The surface this nanobody covers on its target, a DUF1488 family protein from Burkholderia, consists of a strand edge, the loop leading into it and one face of a helix. All structures and outcomes here are model predictions, untested by experiment.

Target: MTKTSWEPAMSQGIEFVRKWDTTGDAVRFRVRVDGQDHDGRISHTALIFVSGQNPQTIDYGKAFSENLQKILEIVDWVIRRGAINPDGFWISERDVRRRP

Starting nanobody: QVQLVESGGGLVQAGGTLKLSCAASGSIDYILWSAWYRQAPGKQRELVASIDGDGNTEYADSVKGRFTISKDNAENTLYLRMNSLKPEDTAVYYCKARIFSNYVIRSYWGQGTQVTVSS

Predicted structure:
């Protein structure tokens, strides 16, 4: 058995810091992972999938807030897989579907 | 803010059975994942069994078929039933839980409980 095959890689802690009002197709937000701040975006299509809400009536800010536990889990997984760049990280619908 | 306390360890003869418990207390909205680890003297801590929020379980090959992880969501308690114990199962057993509360996800460890299996 190796630690990387079935033992999930996990931060010691992840904390939601804030979100911003957005333009375009995503919600922007900041998290703190093991004391380090990371800025990211989650696409509106990812929020539709996470929330299960109707795309025609969804309030994306509310969907983000109501699903914060799930979003933080996805962020933790995305960041630890090394999907980091100078402009921040991105959570797409594909990322939500692929999370183990 | 959250405290994990293990119990149920002790001395048992090979072939015997023990049931470990890990009670979580404090500010808990949701337990995302929890697990039992063990560490024998001079060895690295190893993941023994895990259970996620949906009830999906995973086991180390060395314990499959002998150990069963379970949880009681109402009591925030994690269990490990250990059957057919062998001397090589001797270790300090630790529980770990990853908990969401108050905009924070954080992992917590218990202090451990000793399991000793005599031949």
């Amino acid at each position: 058995m190796t630690k990387t095959s079935w033992e999930p890689a996990m931060s010691q802690g992840i904390e939601f810091v804030r979100k911003w009002d957005t333009t375009g197709d995503a919600v922007r937000f900041r998290v703190r992972v093991d004391g380090q701040d990371h800025d990211g975006r989650i696409s509106h299509t990812a929020l539709i999938f996470v929330s299960g809400q109707n795309p025609q009536t969804i309030d994306y800010g509310k969907a983000f807030s109501e699903n914060l536990q799930k979003i933080l889990e996805i962020v933790d997984w995305v960041i630890r897989r090394g999907a980091i760049n100078p402009d921040g990280f991105w959570i797409s619908e594909r990322d939500v579907r692929r999370r183990p | 803010q959250v405290q994990l306390v293990e119990s149920g360890g002790g001395l048992v003869q090979a072939g015997g059975t023990l049931k470990l418990s890990c009670a979580a207390s404090g500010s808990i909205d949701y337990i995302l994942w929890s697990a039992w680890y063990r560490q024998a003297p001079g060895k690295q801590r190893e993941l023994v069994a895990s259970i996620d929020g949906d009830g999906n379980t995973e086991y180390a090959d060395s314990v499959k078929g002998r150990f069963t992880i379970s949880k009681d969501n109402a009591e925030n308690t994690l269990y490990l039933r250990m059957n057919s114990l062998k001397p090589e199962d001797t270790a300090v057993y630790y529980c770990k839980a990853r908990i969401f509360s108050n905009y924070v996800i954080r992992s917590y460890w218990g202090q451990g409980t000793q399991v000793t299996v005599s031949s």

Numbering is sequential along each chain, not by an antibody scheme. The binder's CDR3 pairs backbone to backbone with target Gln12, Ile14 and Phe16, and its side chains reach the helix between Leu68 and Asp76. CDR1 also meets the helix, while framework and CDR2 residues cover target Trp6 and Glu7. Each variant changes the binder and is compared with the parent sequence, the best design so far.

What follows from p.Phe100Tyr and p.Ser107Asn in CDR3? A large predicted gain makes this variant the parent sequence. Tyr100 rests on target Gln69 and Leu72, as phenylalanine does. Asn107 keeps the backbone bond to target Gln12, now packs against it, and adds a hydrogen bond to the Ser11 backbone. The longer amide plausibly helps, though neither change is tested alone.

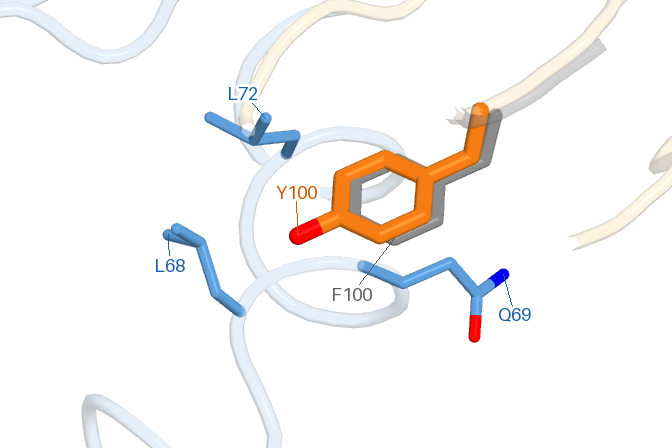
p.Phe100Tyr beside target Leu68, Gln69 and Leu72, with the old side chain gray, the new one orange and the target blue. The close-ups each come from a single predicted structure, whose polar contacts are dashed; a bond that most other predictions lack is treated as absent in the text.

How do p.Arg98Glu and p.Tyr100Leu in CDR3 fare? They rank far lower, with no reliable pose. In the parent sequence, Arg98 lies against target Met10, hydrogen-bonds to Ser11 and forms a salt bridge with Asp76. Glutamate would probably repel that aspartate, while leucine removes a ring from the helix.

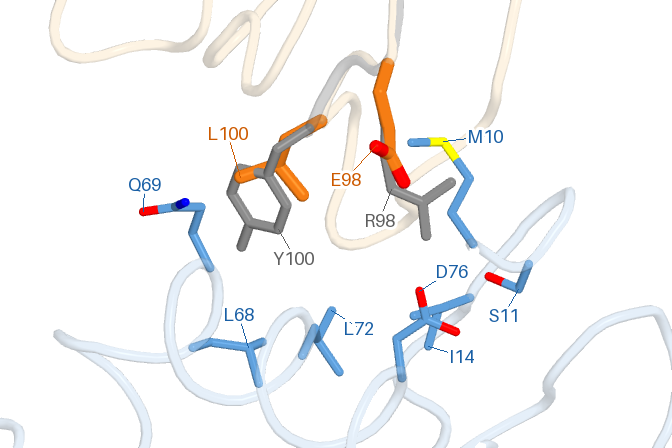
p.Arg98Glu and p.Tyr100Leu near target Ser11, Leu72 and Asp76.

What about p.Ile105Trp and p.Asn107Leu, further along CDR3? They are predicted to diminish binding sharply, and the model cannot place the binder confidently. Ile105 bonds to the backbone of target Ile14 and sits against Leu72 and Glu73, where tryptophan may be too bulky. Leucine's side chain cannot make Asn107's hydrogen bond.

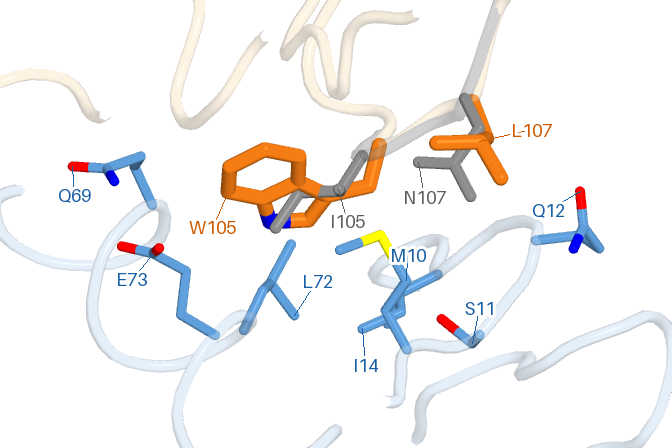
p.Ile105Trp and p.Asn107Leu near target Ser11, Ile14 and Leu72.

Where do p.Leu32His in CDR1 and p.Val104Trp and p.Ile105Tyr in CDR3 leave the design? It comes out far behind in the prediction, its pose uncertain. Leu32 ordinarily touches target Gln69 and Glu73, and Val104 touches Glu15. Three rings replacing compact aliphatic groups may crowd both helix and strand.

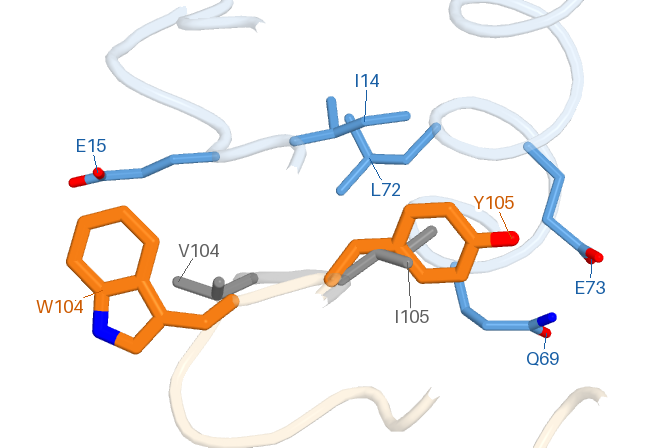
p.Ile105Tyr and p.Val104Trp near target Ile14, Glu15 and Leu72.

What happens with p.Tyr100Gln and p.Ile105Leu in CDR3? Binding is much less likely, by the model, and no dependable pose emerges. Both original residues pack against target Leu72. Glutamine gives up the aromatic surface, and leucine lacks the branch near the backbone that suits isoleucine to a strand.

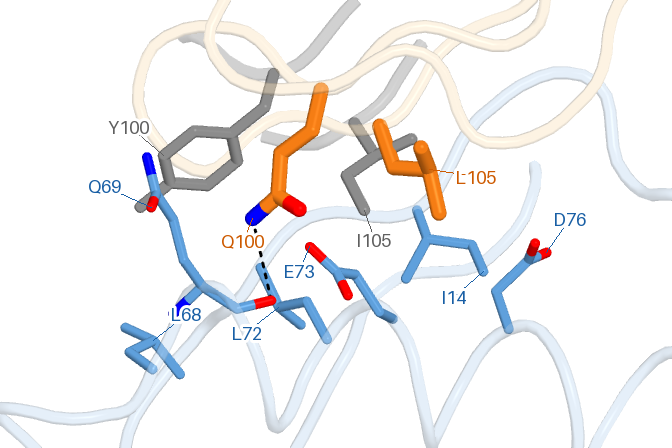
p.Ile105Leu and p.Tyr100Gln near target Ile14, Gln69 and Leu72.

How does the model treat p.Trp33Arg, p.Ser50Tyr and p.Tyr103Phe, spread across the binder? The variant ranks lower, and its pose shifts. CDR1's Trp33 covers target Pro8 and Met10, whereas Arg33 meets Trp6 and pairs with Asp76, close to the like-charged Arg80. Tyr50 presses on target Trp6, which serine only grazes, but binder Leu47 and Glu58 lose their hold there. Phe103 retains target Leu68 and the backbone bond to Phe16, yet stops packing on Phe16. The new contacts apparently fail to repay those lost.

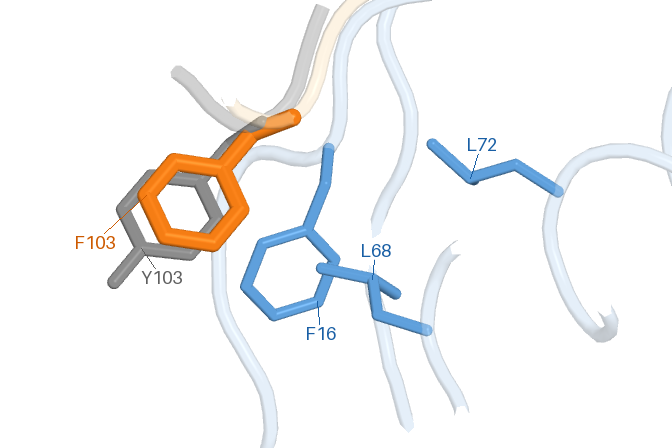
p.Tyr103Phe beside target Phe16, Leu68 and Leu72.

What comes of p.Ile105Pro, p.Arg106Glu and p.Asn107Lys, consecutive in CDR3? The predicted loss is large, and the placement unreliable. Proline has no backbone NH, so it probably disrupts pairing with target Ile14. Lysine replaces the amide that reaches target Ser11, while Arg106 has only glancing contacts with Gln12 and Gly13 to lose.

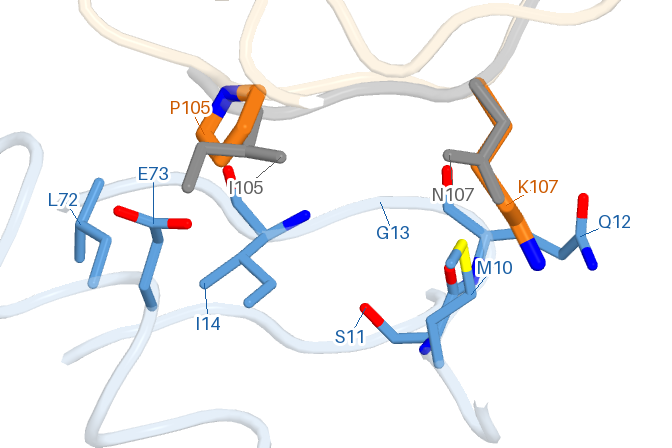
p.Ile105Pro and p.Asn107Lys near target Ser11, Gln12 and Ile14.

And p.Arg106Gly with p.Asn107Asp, in the same stretch? This pair also ranks far lower, without a settled pose. Glycine may loosen the binder's strand, and aspartate, though shaped like asparagine, cannot donate a side-chain hydrogen bond to the target's Ser11 backbone.

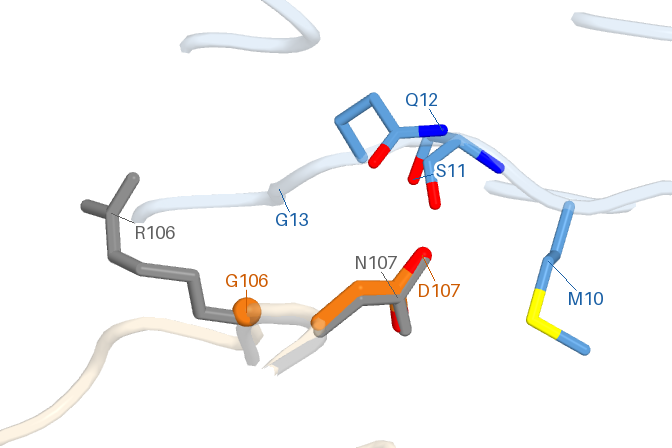
p.Asn107Asp and p.Arg106Gly near target Ser11, Gln12 and Gly13.

What do p.Tyr103Phe and p.Ile105Leu do together in CDR3? The variant falls far behind in the prediction and has no trustworthy pose. These positions pair with target Phe16 and Ile14. Phe103 appears earlier in a variant that still docks, so suspicion leans toward Leu105, without proof.

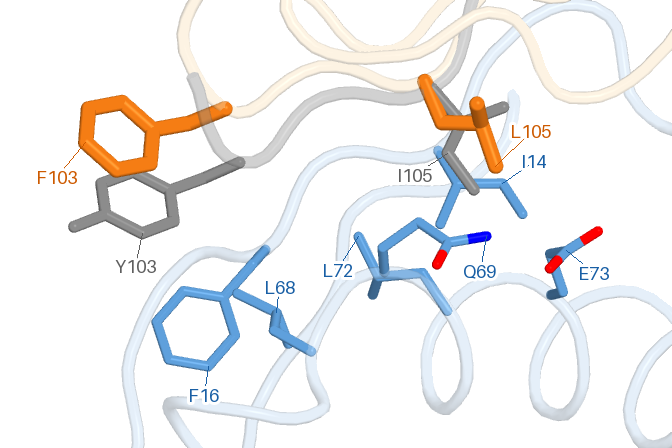
p.Ile105Leu and p.Tyr103Phe near target Ile14, Phe16 and Leu72.

How does p.Ser50Leu perform alongside CDR3's p.Arg98Ile and p.Tyr100Trp? They are predicted to diminish binding greatly, leaving the pose unresolved. Isoleucine can supply neither Arg98's salt bridge to target Asp76 nor its side-chain hydrogen bonds, a plausible cause. The effects of larger side chains near target Trp6 and Gln69 cannot be separated from it.

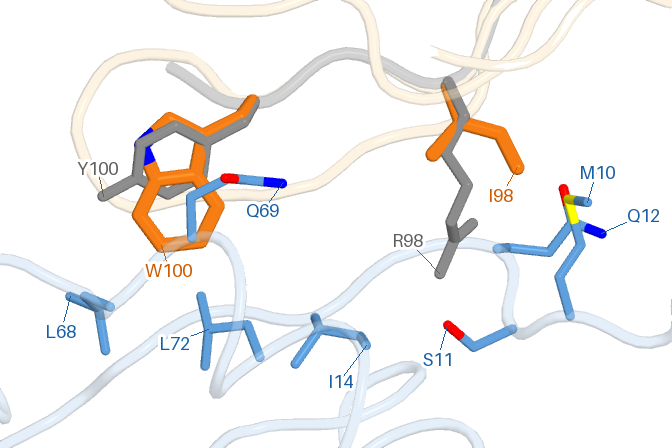
p.Arg98Ile and p.Tyr100Trp near target Met10, Ser11 and Gln69.

What is the effect of p.Tyr100Asp, p.Val104His and p.Ile105Gln in CDR3? By the model, this variant is far less likely to bind, and its position is unclear. Polar groups replace the side chains lying against target Glu15 and Leu72, probably leaving that leucine without hydrophobic cover.

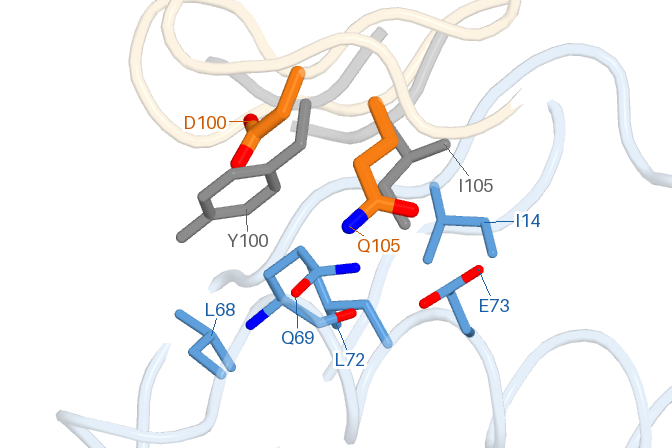
p.Ile105Gln and p.Tyr100Asp near target Ile14, Gln69 and Leu72.

Where does p.Tyr59Phe, by CDR2, lead with p.Tyr103Val in CDR3? To a large predicted loss and no convincing pose. Tyr59 only brushes target Trp6, while valine offers Phe16 and Leu68 less surface than Tyr103 does. The contacts do not establish which change matters.

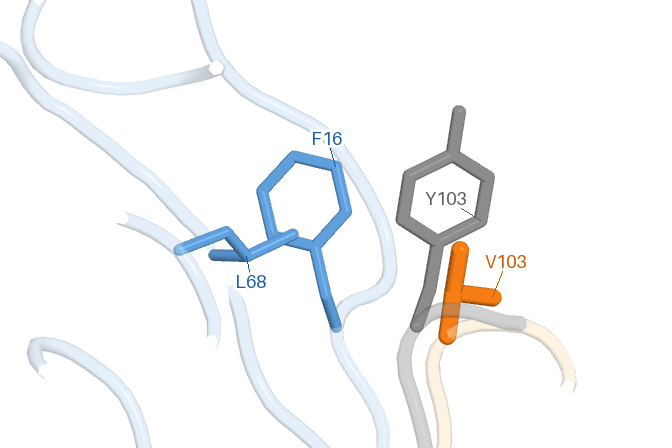
p.Tyr103Val beside target Phe16 and Leu68.

What about p.Tyr30Lys, p.Gly53Ser and p.Tyr103Ile, one in each CDR? The variant ranks higher and becomes the parent sequence. Where Tyr30 hardly reaches target Gln69, Lys30 packs against it and forms a salt bridge with Glu73. Position 53 makes no lasting contact either way. Ile103 keeps target Leu68 and the backbone bond to Phe16, but gives up packing on Phe16. The charge pair may contribute, as may isoleucine's preference for strands.

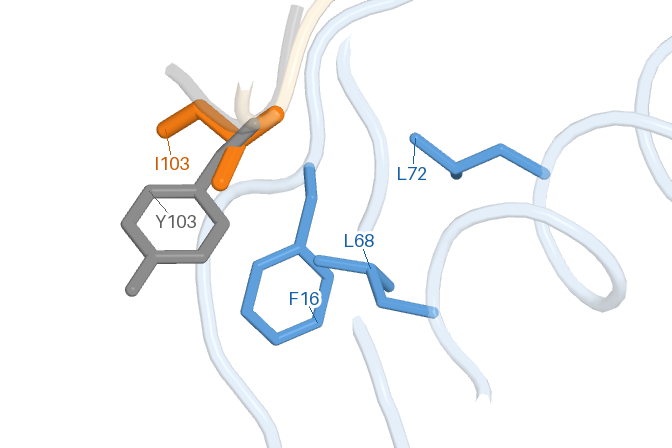
p.Tyr103Ile beside target Phe16, Leu68 and Leu72.

How do p.Asp54Gly in CDR2 and p.Tyr100Trp and p.Ile103Val in CDR3 compare? They are predicted to boost binding, and all pass into the parent sequence. Trp100 keeps target Gln69 and trades Leu72 for Leu68. Val103 restores packing on target Phe16, and Gly54 drops a faint contact with target Pro100. Binder Leu32 gains target Gln69, while Lys30 loses its contacts, salt bridge included. Both Trp100 and Val103 occur in earlier losing variants, so their value appears to depend on the surrounding sequence.

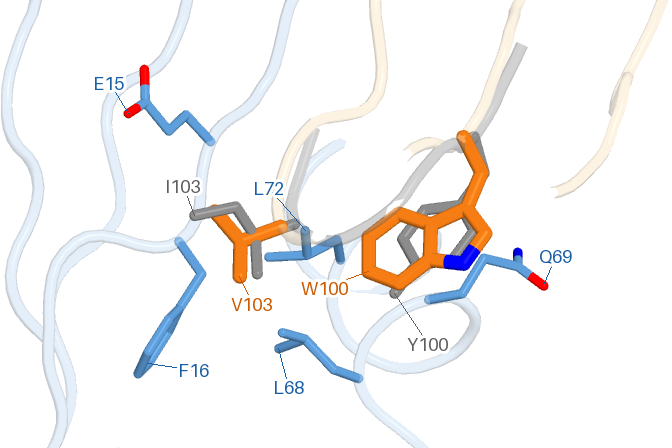
p.Ile103Val and p.Tyr100Trp near target Phe16, Leu68 and Gln69.

What follows from p.Trp100Leu, p.Val103Asn and p.Ile105Tyr in CDR3? The variant ranks much lower and cannot be placed with confidence. Leucine shrinks the cover over target Leu68, asparagine brings polarity beside Phe16, and tyrosine may overfill the space Ile105 now occupies against Ile14 and Leu72.

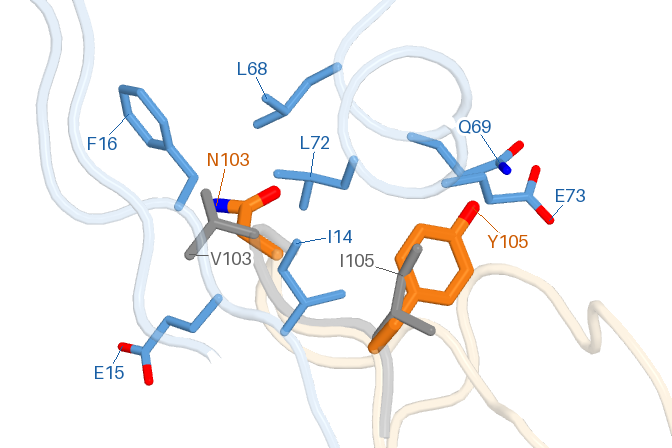
p.Ile105Tyr and p.Val103Asn near target Ile14, Phe16 and Leu72.

And p.Glu58Trp in CDR2, with p.Ile105Val and p.Arg106Glu in CDR3? The prediction puts them far behind, with the pose in doubt. Tryptophan may crowd target Trp6, where Glu58 rests. Valine keeps the branching but has less reach toward target Leu72, and Glu106 could repel the nearby target Glu15.

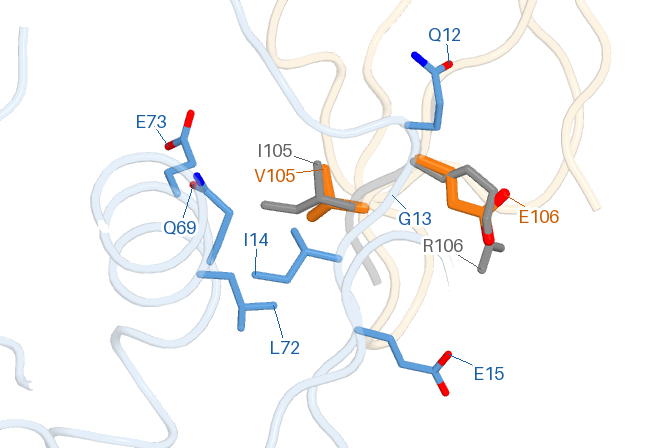
p.Ile105Val and p.Arg106Glu near target Ile14, Glu15 and Leu72.

What do p.Leu32Tyr, p.Tyr59Val and p.Arg98Trp bring, across the three CDRs? Another large predicted loss, with no firm pose. Tryptophan cannot pair with the charge of target Asp76, and Tyr32 adds bulk against Gln69 and Glu73. Tyr59 has little contact to lose, though it may support the nanobody's fold.

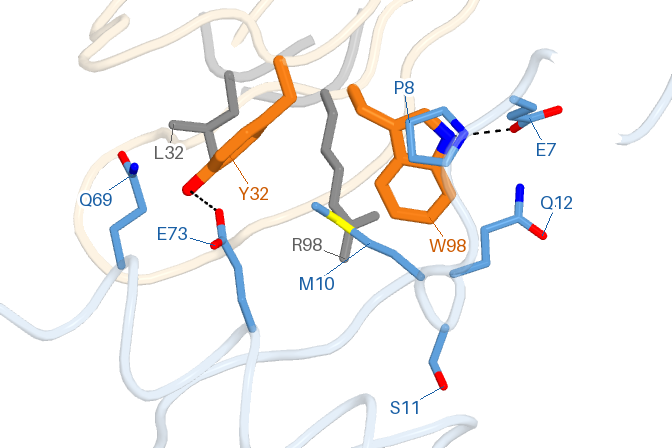
p.Arg98Trp and p.Leu32Tyr near target Met10, Ser11 and Glu73.

How do p.Trp100Leu and p.Asn107Gln in CDR3 turn out? The variant is less likely to bind, by the model. Leu100 holds target Gln69 but loses Leu68. Gln107 keeps the backbone bond to target Gln12, yet exchanges the Ser11 bond and Gln12 packing for contact with Met10. In CDR1, Asp29 gains a hydrogen bond to target Gln69 and Lys30 recovers Glu73, while Leu32 loses Gln69. These additions seemingly do not offset the losses.

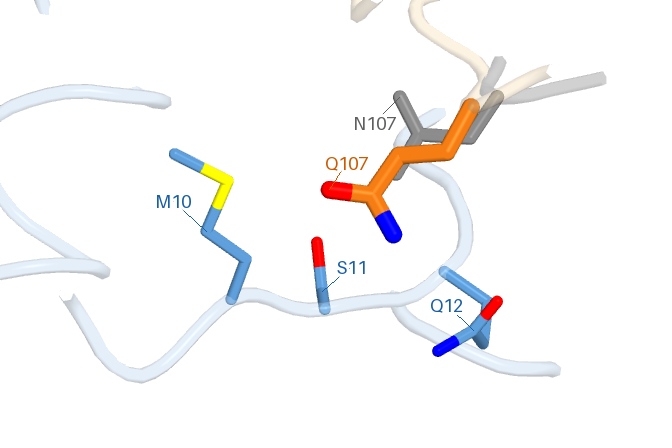
p.Asn107Gln beside target Met10, Ser11 and Gln12.

The best design overall carries p.Tyr30Lys, p.Gly53Ser, p.Asp54Gly, p.Phe100Trp, p.Tyr103Val and p.Ser107Asn. It ranks far higher than the start, with a confidently predicted interface.

Final nanobody: QVQLVESGGGLVQAGGTLKLSCAASGSIDKILWSAWYRQAPGKQRELVASIDSGGNTEYADSVKGRFTISKDNAENTLYLRMNSLKPEDTAVYYCKARIWSNVVIRNYWGQGTQVTVSS

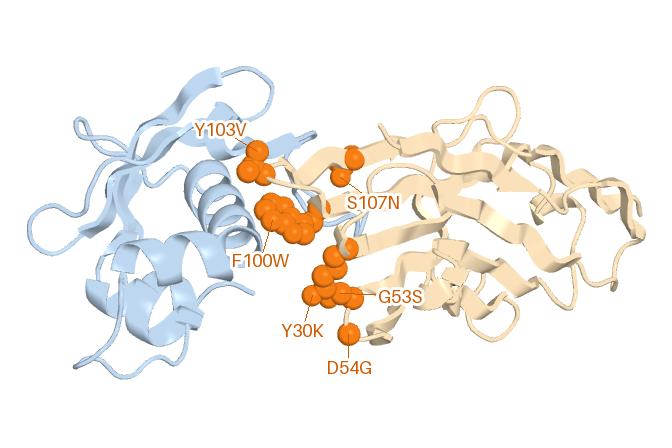
The final complex, with the target pale blue, the binder pale orange and side chains that differ from the start as orange spheres.

The predictions favor a CDR3 strand whose positions 103, 105 and 107 pair with target Phe16, Ile14 and Gln12. They prefer valine or isoleucine at 103, depending on context, isoleucine at 105, and asparagine at 107 to reach target Ser11. Arginine at 98 suits target Asp76, and an aromatic ring at 100 suits the helix around Gln69. Binder Leu32 and Val104 complete this packing, while Trp33, Tyr37, Leu47 and Glu58 cover the target loop from Trp6 to Met10.

The predictions argue against replacing Arg98, Ile105 or Asn107, removing the ring at 100, or crowding target Trp6. Because every variant combines changes, these preferences remain inferences about the individual positions.